# Mutating a nanobody against a Peribacillus DUF2508 domain-containing protein

Target, the DUF2508 domain-containing protein from Peribacillus: MFFRKKKRLRNEFNEALIEELEQLKRNWHNQKSLLEKSVDPSEEVIAQARLAEVKYFYLFREVKRRNVHIQR

Starting nanobody, numbered sequentially along its chain: EVQLVESGGGLVQPGGSLRLSCTTSTSTSGITYRGWYRQAPGKQRELVASIFSLGVTEYADSMKGRFTISRDNARNTVFLEMNNLTTEDTAVYYCNALIERSGGELEDYWGQGTQVTVSS

Folding the sequences together gives this model.
Amino acid sequence: MFFRKKKRLRNEFNEALIEELEQLKRNWHNQKSLLEKSVDPSEEVIAQARLAEVKYFYLFREVKRRNVHIQR
Amino acid sequence: EVQLVESGGGLVQPGGSLRLSCTTSTSTSGITYRGWYRQAPGKQRELVASIFSLGVTEYADSMKGRFTISRDNARNTVFLEMNNLTTEDTAVYYCNALIERSGGELEDYWGQGTQVTVSS
């Protein structure tokens, strides 16, 4: 019973991580698109794109470290 | 097919320097991340350094400014400059790349590793 509850909570946590990862990926792509379309991007545009990229890949590495299944 | 080829490993004395290289076999606009990891005998693989597609770099705390990651995008190559090496830096060094494929999937690629041995 305890192990079954722990396993269910782990599965819900993993699903939440995957959903957050997808949200960060979409934001990263959006920020890259804004940067790519800019002729002379401001420091803020550059910083936001870099932040989005790092946040996405930091979570991606955490998901991989936890052995959460990632679609190939 | 994407392959990562490491080179530049070898035997070096303590205090010495090495430069590792990792070349992706194909020119690909999908490479979004490249990193160096290492694994010493009996230890888990650990991050050494990363370079993100937009140029941000990251280093493990234990490297303490001795290692520098850099890249040559025209040659699809990433480098790791290692200075002031100690015997504790002895490990197999692995190149890692993340490549985004059509459909938005992020694929994880690893080289076969290059041995770095620091010994007097």

All complexes here are computer models, and the binding outcomes drawn from them are predictions, not measurements.

1. What does Y33F/E58D do to the starting nanobody? Prediction: The pair is computed to be about neutral. In CDR1, F33 rests against target F57 as tyrosine did, suggesting that the ring suffices for this contact. In CDR2, D58 gains a hydrogen bond to target Y58, while binder S53 loses its backbone bond to target E53. The starting design remains the template, the best so far, on which each round builds.

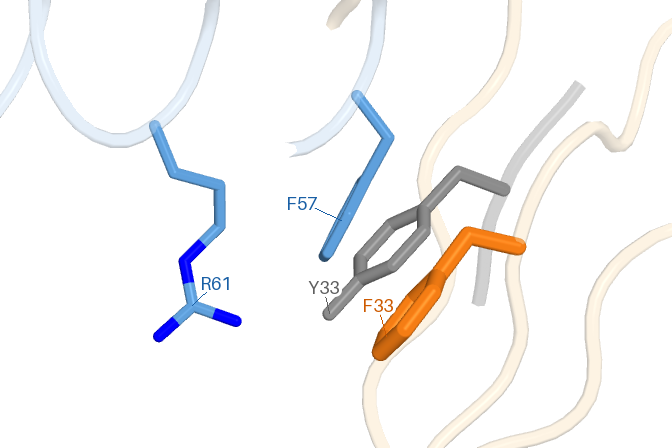
Y33F beside target F57 and R61, with the old side chain gray, the new one orange and target residues blue. In every panel, a dashed line is a polar contact in that particular model; a bond that most other predictions lack is treated as absent in the text.

2. How does F52D/S53Y in CDR2 fare? Prediction: This variant is expected to be a much weaker binder. In the template, F52 lies against target E53, V54 and F57, and S53 hydrogen-bonds to that same glutamate. The variant cannot be placed reliably. Trading a ring for a negative charge near glutamate may be costly, though the bulky tyrosine could also contribute.

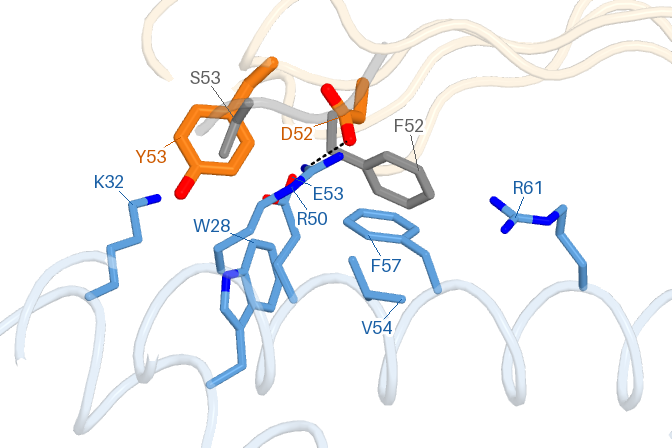
F52D/S53Y with target E53, V54, F57 and their neighbors.

3. What follows from L98I in CDR3? Prediction: The mutation is expected to enhance affinity, and it enters the template. Both isomers contact target F57 and F60, but binder Y33 and S50 now hydrogen-bond to target R61. Branching closer to the backbone may subtly adjust how the nanobody sits on this aromatic patch.

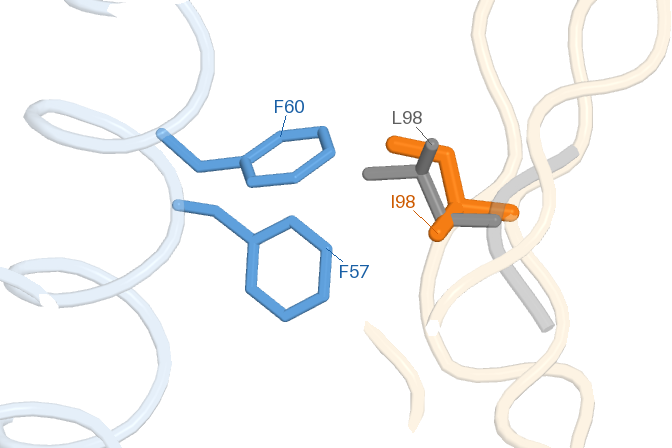
L98I with target F57 and F60.

4. What is the effect of L106W in CDR3? Prediction: It is computed to be highly unfavorable. The template's leucine nestles against target Y56 and F60, whereas tryptophan yields no dependable model of the complex. Its double ring is probably too large for the space.

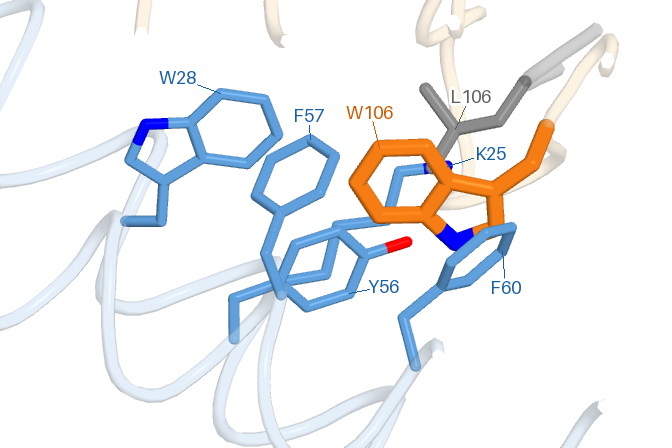
L106W, overlaid on the template's pose, near target Y56, F57 and F60.

5. How does the charge reversal E100R in CDR3 turn out? Prediction: The nanobody is predicted to bind far worse. Its glutamate had hydrogen-bonded to target H29 and formed a salt bridge with target K32. The new binding geometry is uncertain, but arginine would plausibly replace attraction to that lysine with repulsion.

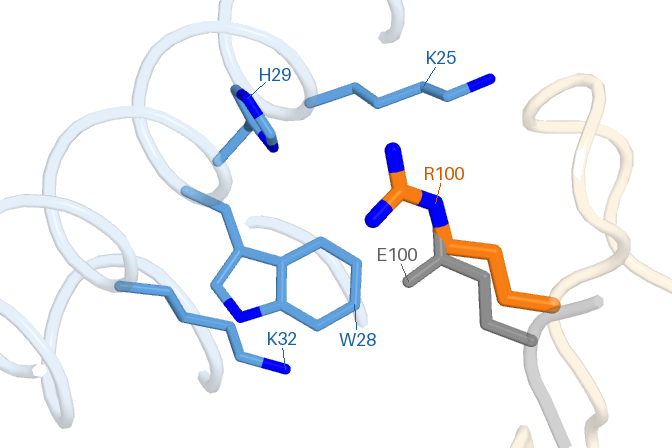
E100R with target K25, W28, H29 and K32.

6. What happens with E58R/L106F? Prediction: Together they are predicted to be strongly deleterious, and no convincing complex emerges. Template E58 bonds to target Y58 and pairs with target R61, which arginine could repel. Phenylalanine may also crowd target Y56 and F60, where leucine fits. This round cannot separate the two effects.

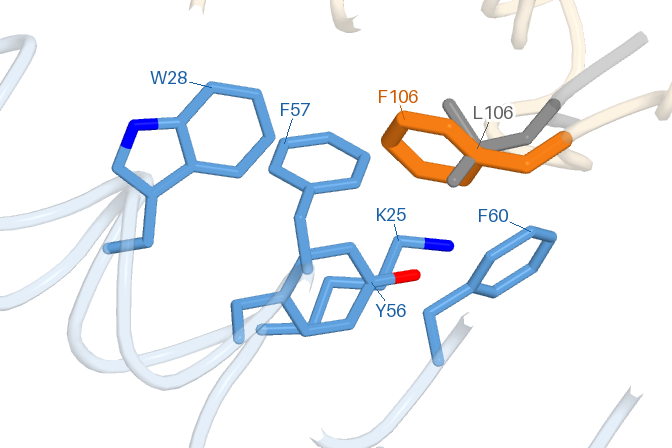
L106F with target Y56, F57, F60 and nearby residues.

7. What does S50M in CDR2 bring? Prediction: It is expected to reduce affinity. Methionine touches target R61 but gives up serine's hydrogen bond to it. That arginine also loses its hydrogen bond with binder Y33 and its salt bridge with binder E58, so nonpolar contact seems a poor exchange for this polar network.

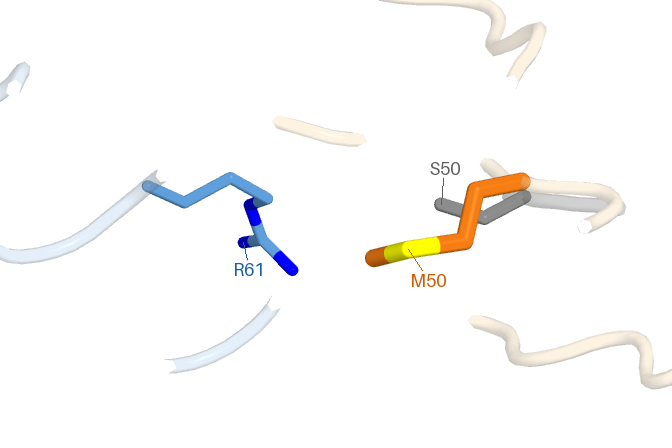
S50M beside target R61.

8. How does T32I/L54I compare with the template? Prediction: A much weaker binder is expected. In CDR1, T32 had leaned on target W28 and F57. In CDR2, L54 had covered target A49, R50 and E53, with backbone hydrogen bonds to the last two. The variant's placement is unresolved, and either isoleucine could be a poor steric match.

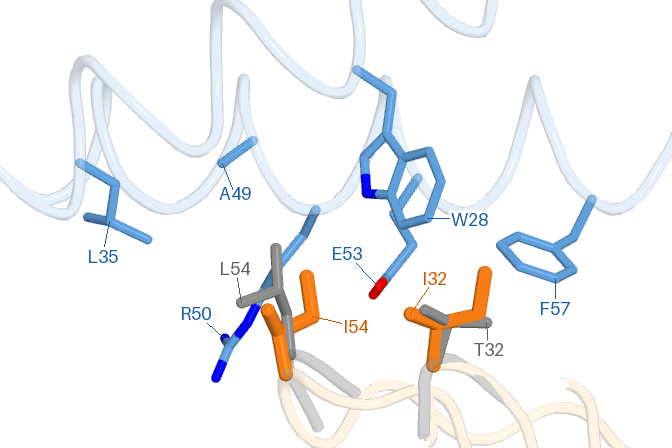
T32I/L54I, overlaid on the template's pose, with target residues including W28, R50, E53 and F57.

9. What comes of G104S/L106T in CDR3? Prediction: Affinity is expected to stay about level, so the template is unchanged. Binder S104 keeps the backbone bond to target K25, while threonine hydrogen-bonds to target Y56 and still touches F60. Binder E100 switches its salt bridge from target K32 to K25. A smaller, polar residue thus appears tolerable at 106.

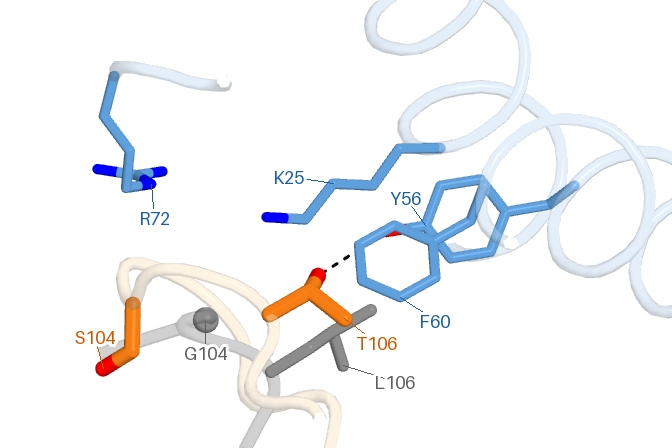
G104S/L106T with target K25, Y56, F60 and R72.

10. How do the two aspartates of S50D/E100D perform? Prediction: The combination is computed to be unfavorable. Binder D50 turns a hydrogen bond with target R61 into a salt bridge, and binder D100 retains the bonds to target H29 and K32. These contacts look reasonable and do not explain the result.

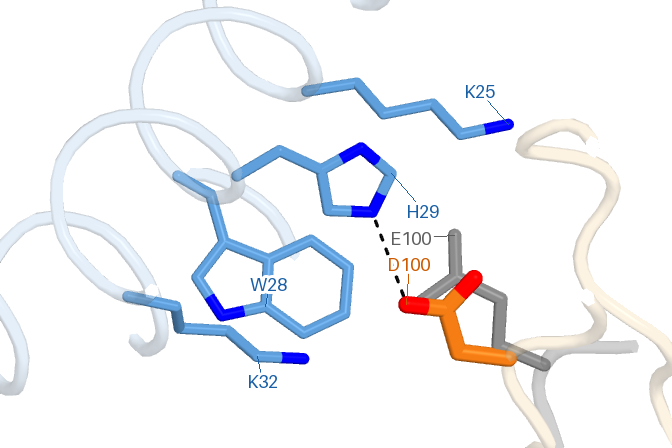
E100D with target K25, W28, H29 and K32.

11. What does Y33N/I98A do? Prediction: The variant is predicted to bind worse. Asparagine still meets target F57 but lacks tyrosine's hydrogen bond to target R61, which also loses its bonds to binder S50 and E58. Alanine only grazes target F57, where isoleucine covered both F57 and F60. Lost packing and lost polar bonds may both matter.

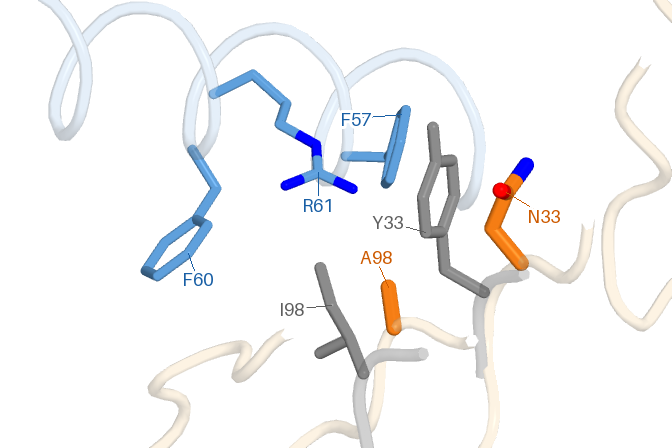
Y33N/I98A with target F57, F60 and R61.

12. Where does F52Y/L106I lead? Prediction: The pair is predicted to be beneficial, and both join the template. Binder Y52 preserves the ring's contacts and adds a hydrogen bond to target R61, while binder I106 reaches target K25 as well as Y56 and F60. Binder Y33 and S50 lose their bonds to that arginine, and binder D108 its salt bridge to target K64. Neither mutation can be credited alone.

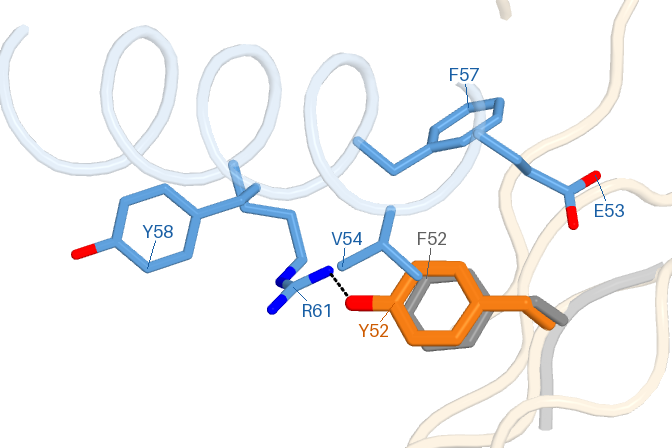
F52Y with target E53, V54, F57, Y58 and R61.

13. What is the result of Y33I/V56W? Prediction: It is expected to reduce affinity sharply. Isoleucine keeps contact with target F57 but not R61, and tryptophan in CDR2 keeps target R50 but not V54. Binder L54 loses both backbone hydrogen bonds, to target R50 and E53, suggesting that the larger neighbor displaces the loop.

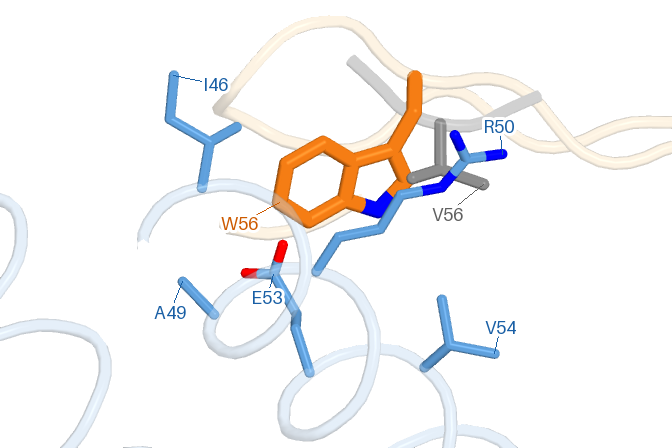
V56W with target I46, A49, R50, E53 and V54.

14. How does G103N in CDR3 fare? Prediction: It is predicted to be essentially neutral and is not carried forward. Neither glycine nor asparagine makes a lasting contact with the target, which probably explains the indifference.

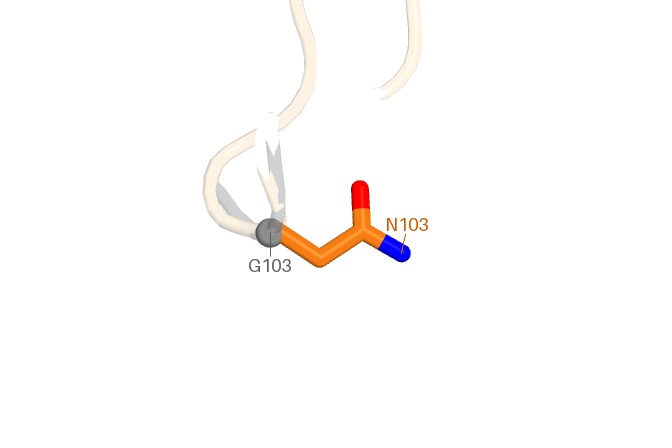
G103N, with no target residue near enough to be drawn.

15. What happens with Y33Q alone? Prediction: A weaker binder is expected. Tyrosine lies against target F57 and R61, while glutamine merely brushes them, and binder I98 also loses touch with that arginine. Given the near-neutral phenylalanine variant in round 1, this points to the value of an aromatic ring at 33.

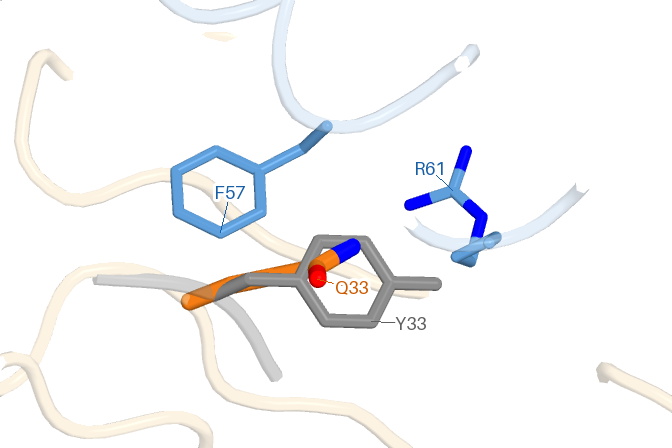
Y33Q beside target F57 and R61.

16. What follows from Y33A/D108L? Prediction: These mutations are computed to be very unfavorable, leaving the bound arrangement in doubt. Alanine removes the ring that meets target F57 and R61, while leucine removes a CDR3 negative charge beside target K64. Either loss could contribute.

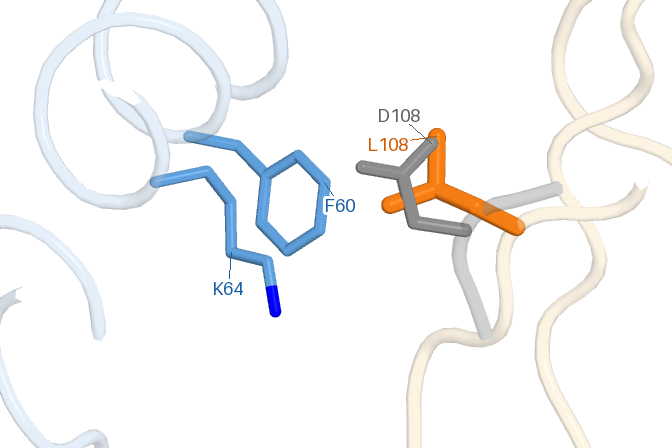
D108L with target F60 and K64.

17. What does T32D/R34M in CDR1 change? Prediction: The nanobody is predicted to bind better and becomes the template. Its D32 stays against target W28 and F57 and takes over the salt bridge to target K32 from binder E100, despite the nearby negative charge of target E53. Binder position 34 has no stable target contact before or after. The new bridge is a plausible cause, but it is not tested separately.

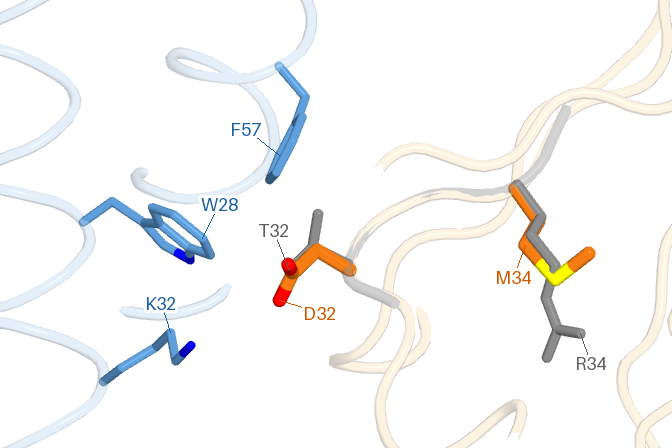
T32D/R34M with target W28, K32 and F57.

18. How does L54T/E58L in CDR2 turn out? Prediction: It is predicted to be severely deleterious, with no trustworthy binding geometry. Template L54 contacts target L35, A49, R50 and E53, whereas template E58 now only skims target V54 and R61. Shortening the well-packed leucine is therefore the likelier cause, though unproven.

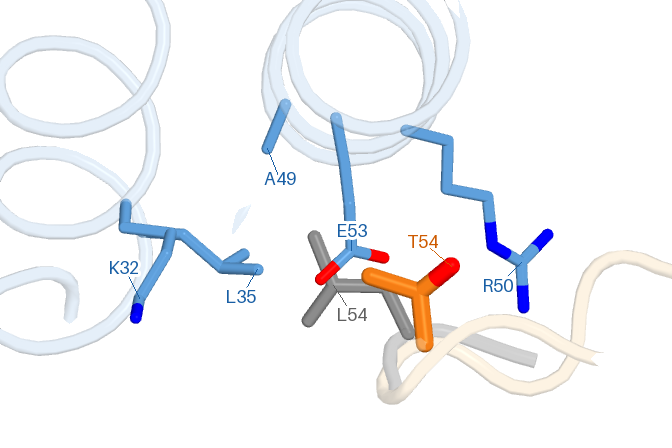
L54T, overlaid on the template's pose, with target K32, L35, A49, R50 and E53.

19. What is the effect of S50L/I98R? Prediction: The variant is predicted to bind much worse, and its contacts cannot be assigned with confidence. Template I98 sits against target F57, F60 and R61, so arginine would likely push a positive charge into an aromatic patch beside another arginine. Leucine also adds bulk where binder S50 lightly touches target R61.

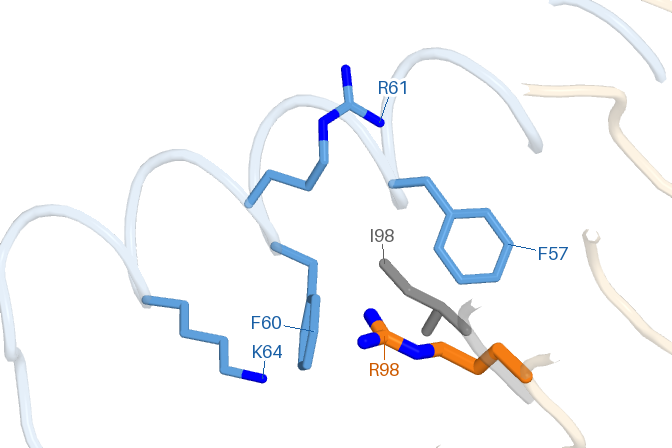
I98R with target F57, F60, R61 and K64.

The best design overall is the template from round 17, carrying T32D/R34M/F52Y/L98I/L106I. It is predicted to bind far better than the starting nanobody, and its interface is modeled with confidence.

Final sequence: EVQLVESGGGLVQPGGSLRLSCTTSTSTSGIDYMGWYRQAPGKQRELVASIYSLGVTEYADSMKGRFTISRDNARNTVFLEMNNLTTEDTAVYYCNAIIERSGGEIEDYWGQGTQVTVSS

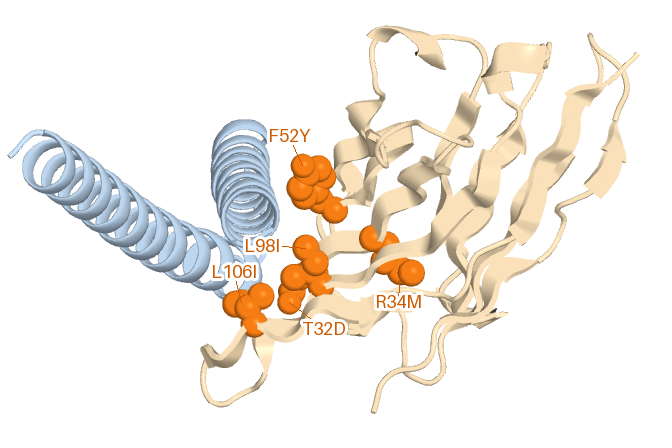
The whole final complex, with the target pale blue, the binder pale orange and side chains that differ from the start as orange spheres.

The predictions favor a binder that covers the target's helical surface around F57 and F60 with closely fitting side chains. On the nanobody, that means aromatic rings at 33 and 52, with Y52 also bonding to target R61, and isoleucine at 98. Binder position 106 suits a modest side chain, with isoleucine in the best design. Binder L54 and V56 cover the target's R50 region, and binder S53 hydrogen-bonds to target E53.

Around this core, the models favor acidic binder residues facing target lysines: D32 toward K32, E100 toward K25, and D108 toward K64. They disfavor arginine at binder position 100, loss of the ring at 33, and larger residues at 50 or 106. Paired mutations also caution against charge at 52 or 98, tryptophan at 56 and replacing L54. An added salt bridge does not by itself ensure better predicted binding.